Interface variants of a nanobody designed against Enterococcus FliS

The starting design was a 126-residue nanobody (VHH) modelled against a largely helical surface of the Enterococcus flagellar export chaperone FliS, which it met mainly through its CDR2 and CDR3 loops. All structures and binding changes were computed rather than measured, and reflected a model's assessment of each interface. Residues were numbered sequentially along each chain, not by an antibody scheme.

Target sequence: MKMYQKKPDQYLKNQVMSASPNKLIEMLMEAGIKNIRLGVLALEMKQVVKAGEYFIKAQDIVSELRYSINSEIESEIPDQLIQLYDFMYNQLVIGNVDQDIQVLQDVQKMLTELLETWKELTEQQ

Starting nanobody sequence: QVQLVESGGGLVQPGGSLRLSCAASGFPNGFSDAIVMGWFRQAPGQGLEAVAAIELDGGSTYYADSVKGRFTISRDNSKNTLYLQMNSLRAEDTAVYYCAAGTNKYYTSLYNFDYWGQGTLVTVSS

In silico complex, binder last:
Amino acid sequence: MKMYQKKPDQYLKNQVMSASPNKLIEMLMEAGIKNIRLGVLALEMKQVVKAGEYFIKAQDIVSELRYSINSEIESEIPDQLIQLYDFMYNQLVIGNVDQDIQVLQDVQKMLTELLETWKELTEQQ
Amino acid sequence: QVQLVESGGGLVQPGGSLRLSCAASGFPNGFSDAIVMGWFRQAPGQGLEAVAAIELDGGSTYYADSVKGRFTISRDNSKNTLYLQMNSLRAEDTAVYYCAAGTNKYYTSLYNFDYWGQGTLVTVSS
Repeated sequence: MKMYQKKPDQYLKNQVMSASPNKLIEMLMEAGIKNIRLGVLALEMKQVVKAGEYFIKAQDIVSELRYSINSEIESEIPDQLIQLYDFMYNQLVIGNVDQDIQVLQDVQKMLTELLETWKELTEQQ
Repeated sequence: QVQLVESGGGLVQPGGSLRLSCAASGFPNGFSDAIVMGWFRQAPGQGLEAVAAIELDGGSTYYADSVKGRFTISRDNSKNTLYLQMNSLRAEDTAVYYCAAGTNKYYTSLYNFDYWGQGTLVTVSS
């Protein structure tokens, strides 16, 4: 049985209200990816204003992810993630301004790969 | 095997309407694998044109300027079917119409969809 037509808002509400910190990060990554996808589709259909709205939302999400990192951990990993998010943010800005679909698709790929790694690491809990 | 099968094409007078359907089957994880679906068309002697696209959530839709306000894309995820309602048809809409699905979560491009139907002919005769 698919969840498509059954109270999807209630299921999402329950997931958000009970989500662990790792699940919340996963949801942010998914939202970022979705907004980049929507923006690229909008650009390909020549809807520049709509695309820009999506890319700004993606920038905000990446910023939120960046500032959620716990830099107190004694490891190179937090600093590397911060650099990666800063790069993604900058490339979203450049891609939006230049309407450069390849730059935007590269960020989509980067964030999707990060999400898959995040899921692998957090599924061991 | 993933299959996309279009139907609903035919001969119609200018100003008339047609509804195209695209029945999808064979996705490994069901119709939700089709993250983006779209309709494309190719008129004689012309290149392939993206007509409309729709995201999995059903609320995010995109239209070519040439069809905006006249065509409506929709998808019914419970029936594994994509639709294109075509109203106020014009001679310029005469083309073979193709259904396509994008399943690649790493890249999004209207012109690099993974799966394509064989097409259905729409002729607007005047």

CDR2 lay along the target from Lys34 to Lys50, with its acidic side chains paired to target Lys34 and Arg37. Nanobody Tyr62 covered a nonpolar patch formed by target Leu38, Leu41, Ala42 and Met45. CDR3 reached from target Glu44 to the helix carrying Gln105 through Glu116, while CDR1 touched target Arg37 and Leu41. Every mutation was made in the nanobody, and each variant was compared with its parent sequence, the best design up to that point.

1. Glu55 was mutated to Trp and Ser60 to Phe, both in CDR2. Glu55 had formed a salt bridge with target Arg37 and rested against Leu38 and Leu41, whereas Ser60 had only grazed target Leu38 and Tyr54. Predicted binding was weaker, and the parent sequence was kept. The variant could not be placed reliably, but losing a charge pair while adding two bulky rings plausibly spoiled the fit.

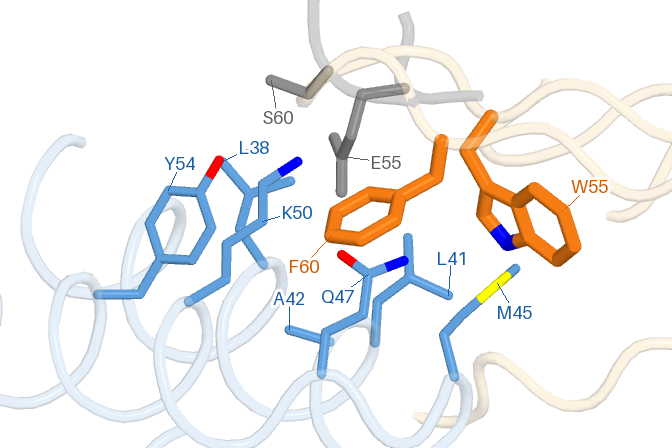
Glu55 to Trp and Ser60 to Phe are shown near target Leu38, Leu41 and Tyr54, with old side chains gray, new ones orange and target residues blue. The close-ups each come from a single predicted structure, whose polar contacts are dashed; some don't hold up in repeat predictions, and the text doesn't count them.

2. Ser60 to Val was combined with mutation of Lys105, Tyr106 and Tyr107 to Arg in CDR3. Ser60 had been peripheral, Lys105 had paired with target Glu116, and the tyrosines together had covered target Gln105, Lys109, Thr112 and Glu113. The combination was computed to be unfavorable and was dropped. Its binding geometry was uncertain, although three consecutive arginines may have been poor replacements for aromatic packing beside the positively charged target Lys109.

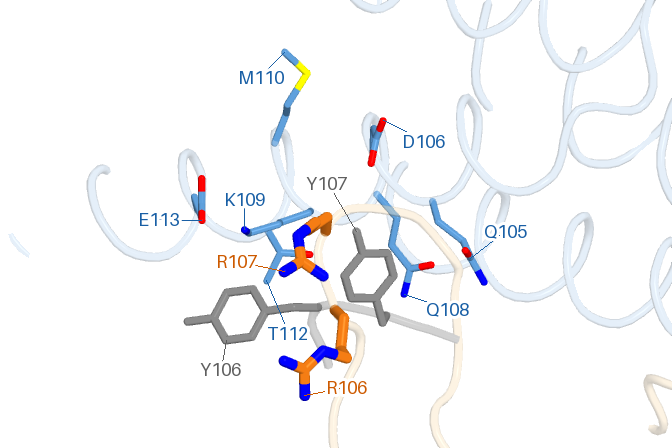
Tyr106 to Arg and Tyr107 to Arg are overlaid on the parent pose near target Gln105, Lys109 and Glu113.

3. This variant carried Ile35 to Val in CDR1, Tyr62 to Ser, Tyr107 to Phe and Leu110 to Phe. On the target, Ile35 had touched Arg37, Tyr62 the nonpolar patch, Tyr107 Gln105 and Lys109, and Leu110 Leu41, Glu44 and Met45. The result was a predicted loss, so the parent sequence stood. No dependable pose emerged. Serine would cover little of the patch, but its effect could not be separated from the others.

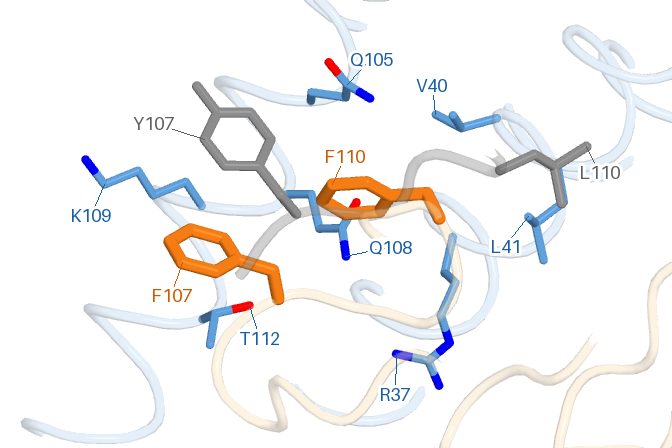
Leu110 to Phe and Tyr107 to Phe are overlaid on the parent pose near target Leu41, Gln105 and Lys109.

4. Phe31 in CDR1 was changed to Glu and Tyr107 to Ile. Phe31 had made no consistent target contact, while Tyr107 had leaned on target Gln105 and Lys109. The variant was predicted to bind more weakly and was set aside. Without a trustworthy pose, the cause remained open: a charge at position 31 might have disturbed CDR1, or isoleucine might have fitted less well than the ring.

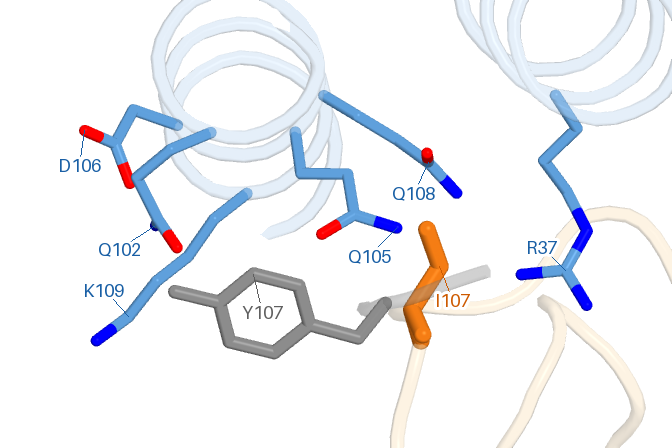
Tyr107 to Ile is shown with target Gln105, Asp106 and Lys109.

5. The mutations were Glu55 to Lys, Tyr62 to Gln, Lys105 to Asn and Thr108 to His. Glu55 and Lys105 had formed salt bridges with target Arg37 and Glu116, Tyr62 had covered the nonpolar patch, and Thr108 had hydrogen-bonded to target Gln105 and Gln108. Together the changes were expected to reduce affinity, and none was retained. The new contacts could not be assigned. Repulsion between the introduced Lys55 and target Arg37 was one of several possible causes.

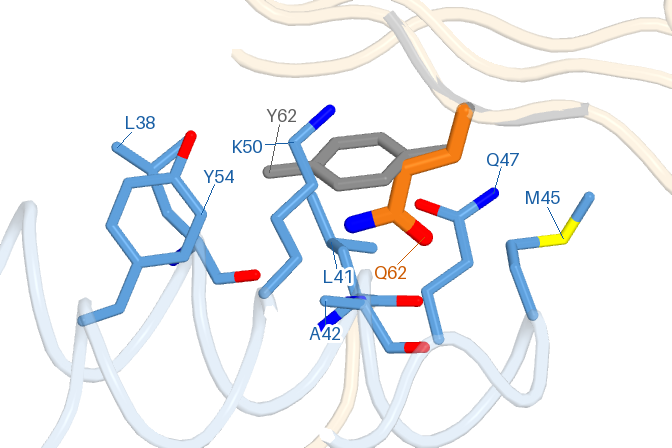
Tyr62 to Gln is overlaid on the parent pose near target Leu38, Leu41 and Met45.

6. Ser109 in CDR3, which had hydrogen-bonded to target Glu44, was mutated to Tyr. Predicted binding weakened, leaving the parent sequence in place. Although the complex was not modelled with confidence, the single mutation suggested that a long aromatic side chain could not stand in for a hydroxyl held close to the backbone.

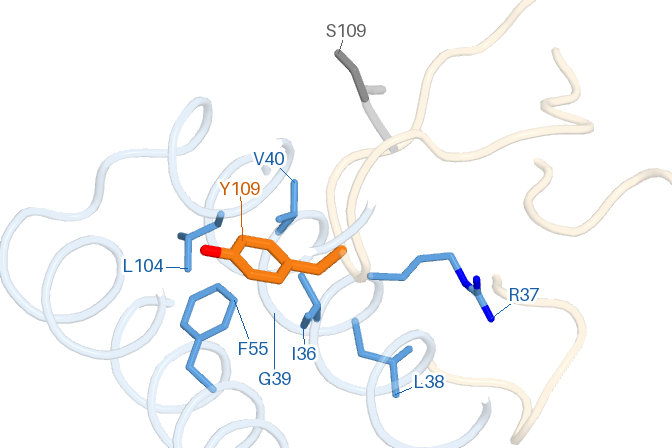
Ser109 to Tyr is overlaid on the parent pose near target Arg37, Val40 and Leu104.

7. Glu55 was mutated to Asp. The glutamate had paired with target Arg37 while lying against target Leu38 and Leu41. This variant was predicted to bind far more tightly and became the parent sequence. Asp55 kept the salt bridge and the Leu38 contact but no longer reached Leu41, and nanobody Tyr111 came to rest on target Glu44. An acid shorter by one methylene probably supplied the same charge with less crowding at the edge of the nonpolar patch.

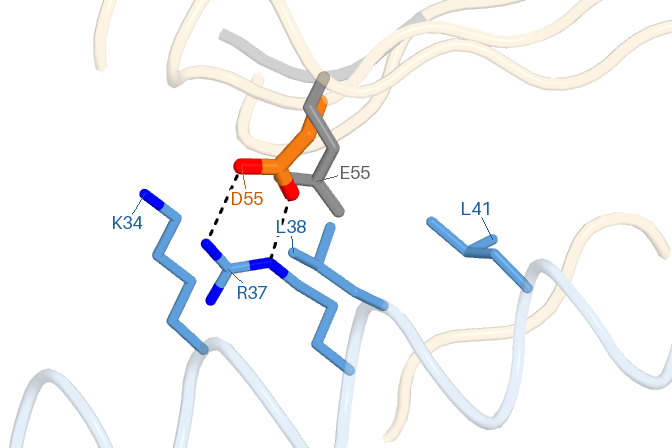
Glu55 to Asp is shown with target Lys34, Arg37, Leu38 and Leu41.

8. Asp57 to Gln and Tyr62 to Leu were introduced in CDR2. Asp57 had formed a salt bridge with target Lys34, and Tyr62 had covered the nonpolar patch while hydrogen-bonding to the backbone of target Leu38. The pair gave a predicted gain and was carried forward. Gln57 only brushed Lys34, whereas Leu62 contacted target Leu38, Leu41, Ala42, Met45, Lys50 and Tyr54. The nanobody shifted, bringing its Ala50 onto target Met45 and separating its Asp55 from target Arg37. A better nonpolar fit may have outweighed the lost polar bonds.

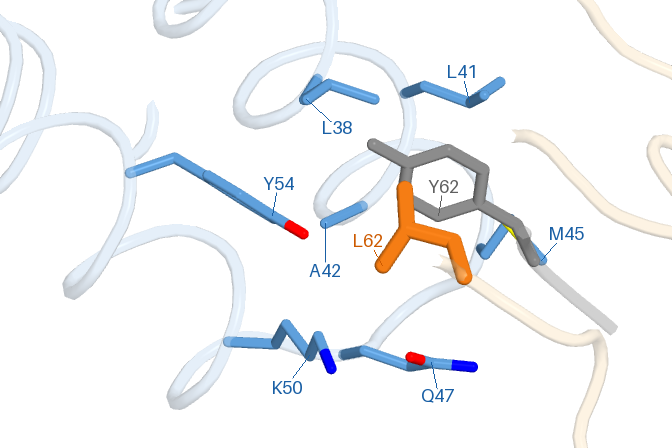
Tyr62 to Leu is shown with target Leu38, Leu41, Ala42, Met45 and Lys50.

9. Tyr107, which had no persistent target contact in the shifted pose, was mutated to Arg. Predicted binding was essentially unchanged, and the parent sequence kept its tyrosine. The arginine also found no regular partner, which probably explained why the exchange mattered so little in this pose.

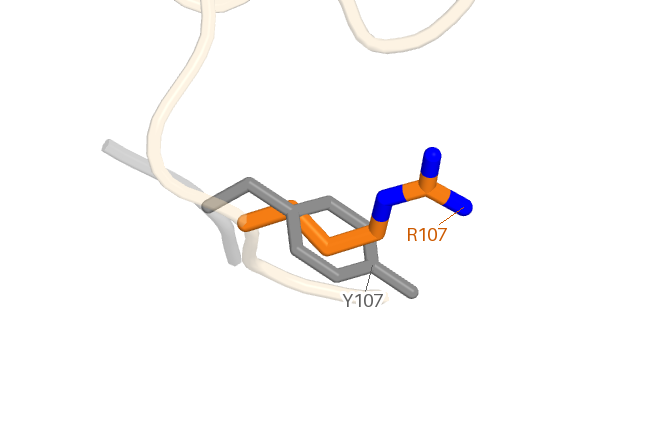
Tyr107 to Arg is shown with no target residue near enough to be drawn.

10. Leu62, seated on the nonpolar patch and against target Lys50 and Tyr54, was mutated back to Tyr. A large predicted loss followed, and leucine was retained. Tyrosine recovered its hydrogen bond to the backbone of target Leu38 but lacked leucine's packing against Leu38 and Tyr54. The pose moved, adding CDR3 contacts with target Glu113 and Glu116 while removing CDR1 contacts with target Lys34, Arg37 and Leu38. The patch apparently suited a compact aliphatic side chain better than a ring, even one that offered a hydrogen bond.

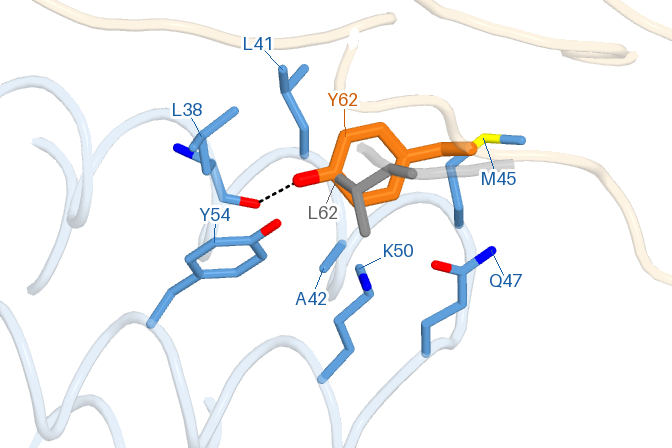
Leu62 to Tyr is shown with target Leu38, Leu41, Met45 and Tyr54.

11. Leu62 to Tyr was combined with Tyr107 to Arg. Leu62 had occupied the nonpolar patch, while Tyr107 had lacked a stable partner. Predicted binding was much weaker, and the parent sequence was unchanged. Arg107 only skimmed target Thr112 and Glu116, and the nanobody moved, losing the same CDR1 contacts as in variant 10 although its Asp55 regained target Arg37. The resemblance to that variant pointed to Tyr62 as the main cause.

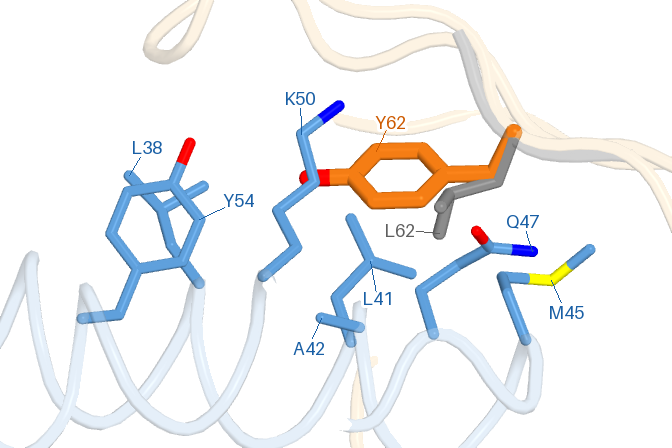
Leu62 to Tyr is shown near target Leu41, Ala42 and Met45, with the parent nanobody overlaid on the new pose.

12. Gln57 to Asp was combined with Gly102 to Thr, Tyr107 to Arg and Phe113 to Leu in CDR3. Gln57 and Gly102 had lightly touched target Lys34 and Arg37, respectively, Phe113 had rested on target Leu41, and Tyr107 had made no lasting contact. The set was computed to be favorable and defined the next parent sequence. In a shifted pose, Asp57 again paired with target Lys34 and Asp55 with target Arg37, while Arg107 lay against target Gln105 and formed a salt bridge with Asp106. Neither Thr102 nor Leu113 consistently touched FliS. The charge pairs probably contributed, but no single mutation could be credited; given variant 9, Arg107 seemed to need the altered pose to reach its partner.

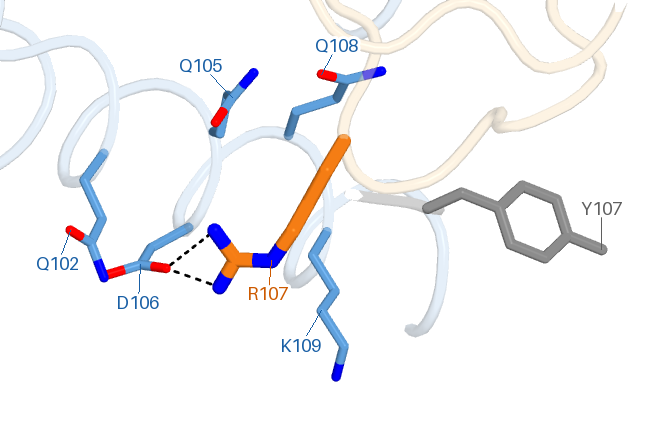
Tyr107 to Arg is shown near target Gln105 and Asp106, with the parent nanobody overlaid on the new pose.

13. The variant carried Asp57 to Asn, Lys105 to Gln, Arg107 to Gln and Tyr111 to Arg. The first three residues had formed salt bridges with target Lys34, Glu116 and Asp106, respectively, and Tyr111 had contacted target Glu44. It was predicted to bind more weakly and was not adopted. All three bridges disappeared, although Gln107 hydrogen-bonded to Asp106. Arg111 lost the tyrosine's hydrogen bond to the Glu44 backbone and sat near target Lys46, another positive charge. Poorer overall charge matching was the likely explanation.

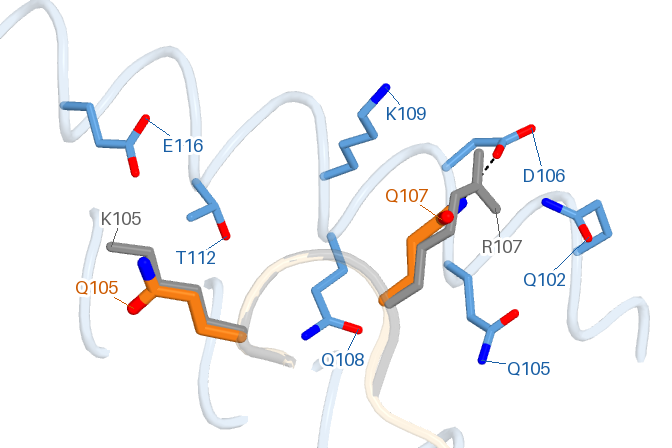
Arg107 to Gln and Lys105 to Gln are shown with target Asp106, Gln108, Thr112 and Glu116.

14. Val36 in CDR1 was mutated to Leu and Ser60 to Trp. Val36 had touched target Arg37 and Leu41, and Ser60 target Leu38. The pair was expected to reduce affinity sharply and was discarded. Trp60 spread over target Leu38, Leu41 and Tyr54, hydrogen-bonding to the last, but nanobody Ile35, Leu36 and Asp55 were all disengaged from target Arg37. One or both larger side chains may have displaced their neighbors, at a cost that the added contacts did not repay.

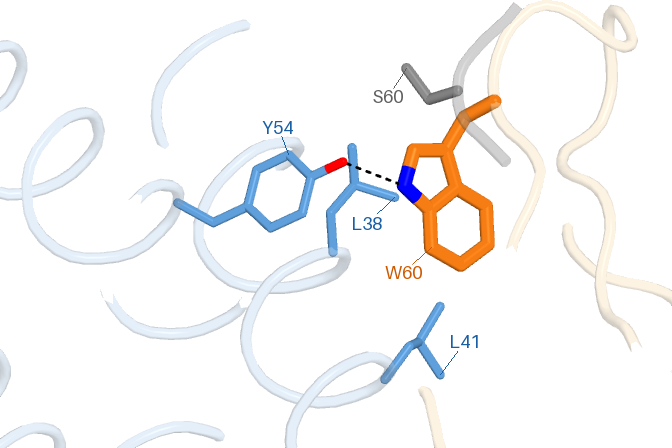
Ser60 to Trp is shown with target Leu38, Leu41 and Tyr54.

15. Val36, which had lain against target Arg37 and Leu41, was changed to Asp. The mutation was computed to be strongly unfavorable, so valine stayed. Asp36 formed its own salt bridge with Arg37 but left Leu41. Nanobody Ile35 and Asp55 both lost Arg37, with Asp55 turning to target Lys34. The new acid appeared to compete for an arginine that already had a partner, while giving up nonpolar packing.

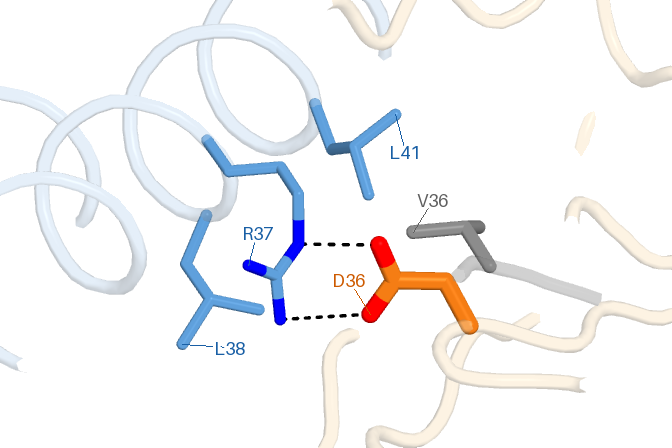
Val36 to Asp is shown with target Arg37, Leu38 and Leu41.

16. Lys105 was mutated to Asn. Its side chain had touched target Thr112 and paired with Glu116, and its backbone had hydrogen-bonded to target Gln108 and Thr112. Predicted binding stayed about the same, and the parent sequence was retained. Asn105 preserved the backbone bonds and added a hydrogen bond to target Arg37. Either that bond offset the lost salt bridge, or the backbone did most of the work at this position.

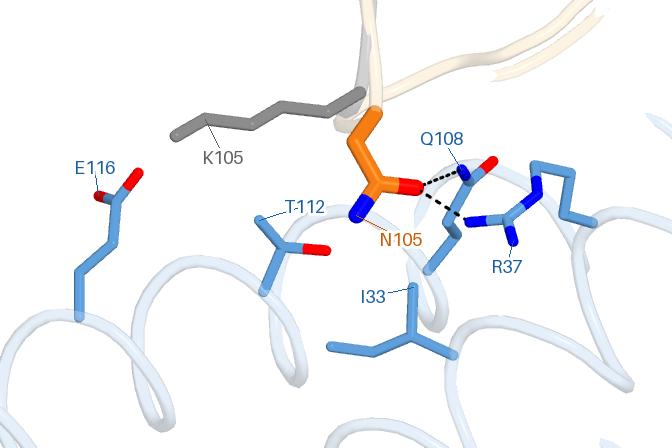
Lys105 to Asn is shown with target Arg37, Gln108, Thr112 and Glu116.

17. The mutations were Leu62 to Pro, Tyr106 to Trp, Ser109 to Thr and Tyr111 to Leu. Leu62 had covered target Leu41, Ala42 and Met45, Tyr106 had lain along target Lys109, Thr112, Glu113 and Glu116, and the other two had hydrogen-bonded to target Glu44. The predicted loss was large, and the variant was rejected. Pro62 no longer reached Leu41 or Met45, although nanobody Thr61 moved onto them. Trp106 lost the hydrogen bond to Glu116 and Leu111 the one to the Glu44 backbone, whereas Thr109 kept its bond. Proline may have distorted CDR2, but the CDR3 changes could also have contributed.

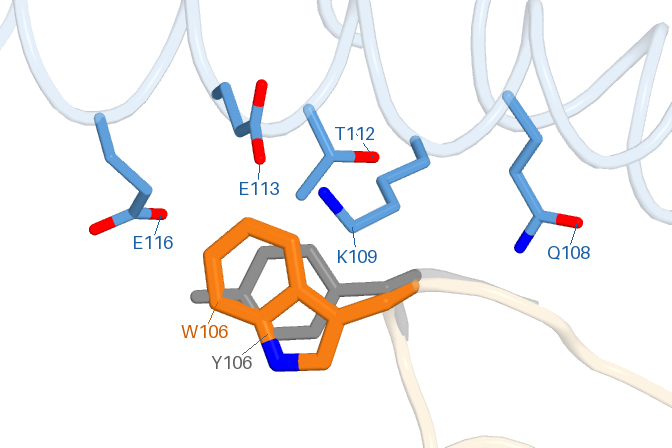
Tyr106 to Trp is shown with target Lys109, Thr112, Glu113 and Glu116.

18. Arg107, which had rested on target Gln105 and paired with Asp106, was mutated to Leu. Predicted binding was weaker, and arginine was kept. Leu107 touched only Gln105, and neighboring nanobody Tyr106 lost its hydrogen bonds to target Lys109 and Glu116. In this pose the salt bridge probably helped to hold the adjoining stretch of CDR3 against the helix.

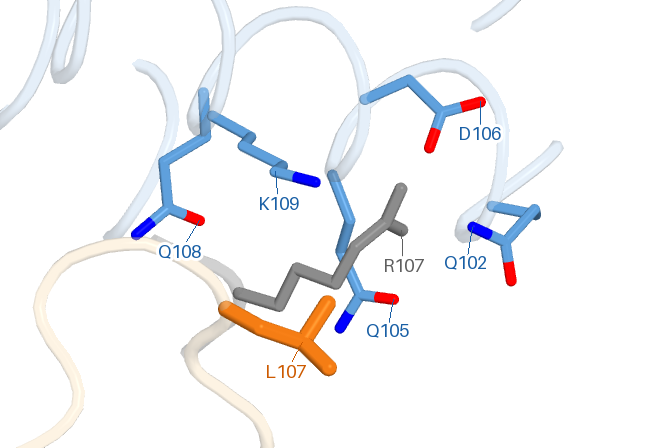
Arg107 to Leu is shown with target Gln105, Asp106 and Lys109.

Variant 12 was the best design overall. It had a confidently modelled interface and was predicted to bind far more tightly than the starting design, from which it differed by Glu55 to Asp, Tyr62 to Leu, Gly102 to Thr, Tyr107 to Arg and Phe113 to Leu.

Final nanobody sequence: QVQLVESGGGLVQPGGSLRLSCAASGFPNGFSDAIVMGWFRQAPGQGLEAVAAIDLDGGSTLYADSVKGRFTISRDNSKNTLYLQMNSLRAEDTAVYYCAATTNKYRTSLYNLDYWGQGTLVTVSS

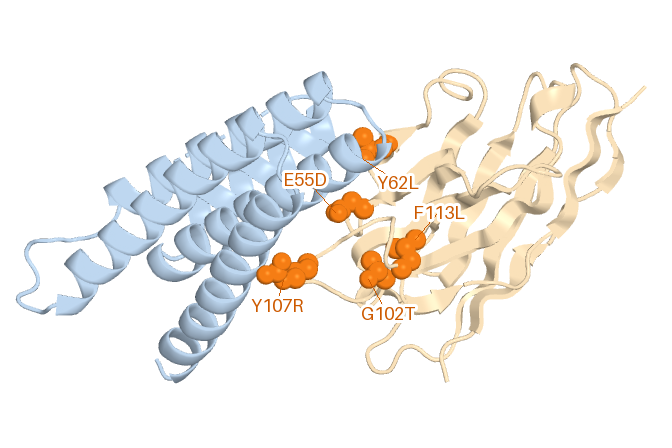
The final complex is shown with FliS in pale blue, the nanobody in pale orange and the side chains that differ from the start as orange spheres.

Taken together, the predictions favored compact nonpolar side chains on the FliS patch around Leu41 and Met45, bordered by matched charges. The clearest preferences in the nanobody were Leu over Tyr at 62, Val over Asp at 36, and the shorter acid, Asp, at 55 opposite target Arg37. Nanobody Leu110 added to the nonpolar cover, and Asp57 paired with target Lys34, although neither was tested alone. In CDR3, the predictions favored Arg at 107 when the pose let it reach target Asp106, and a small hydroxyl side chain at 109 facing target Glu44. Nanobody Tyr106, Thr108 and Tyr111 combined packing with hydrogen bonds, while position 105 accepted either Lys or Asn. The predictions argued against tyrosine at 62 or 109 and against an acid at 36 competing for target Arg37. Less directly, through combined mutations, they also disfavored bulky rings at 55 and 60, proline at 62 and the removal of several salt bridges at once.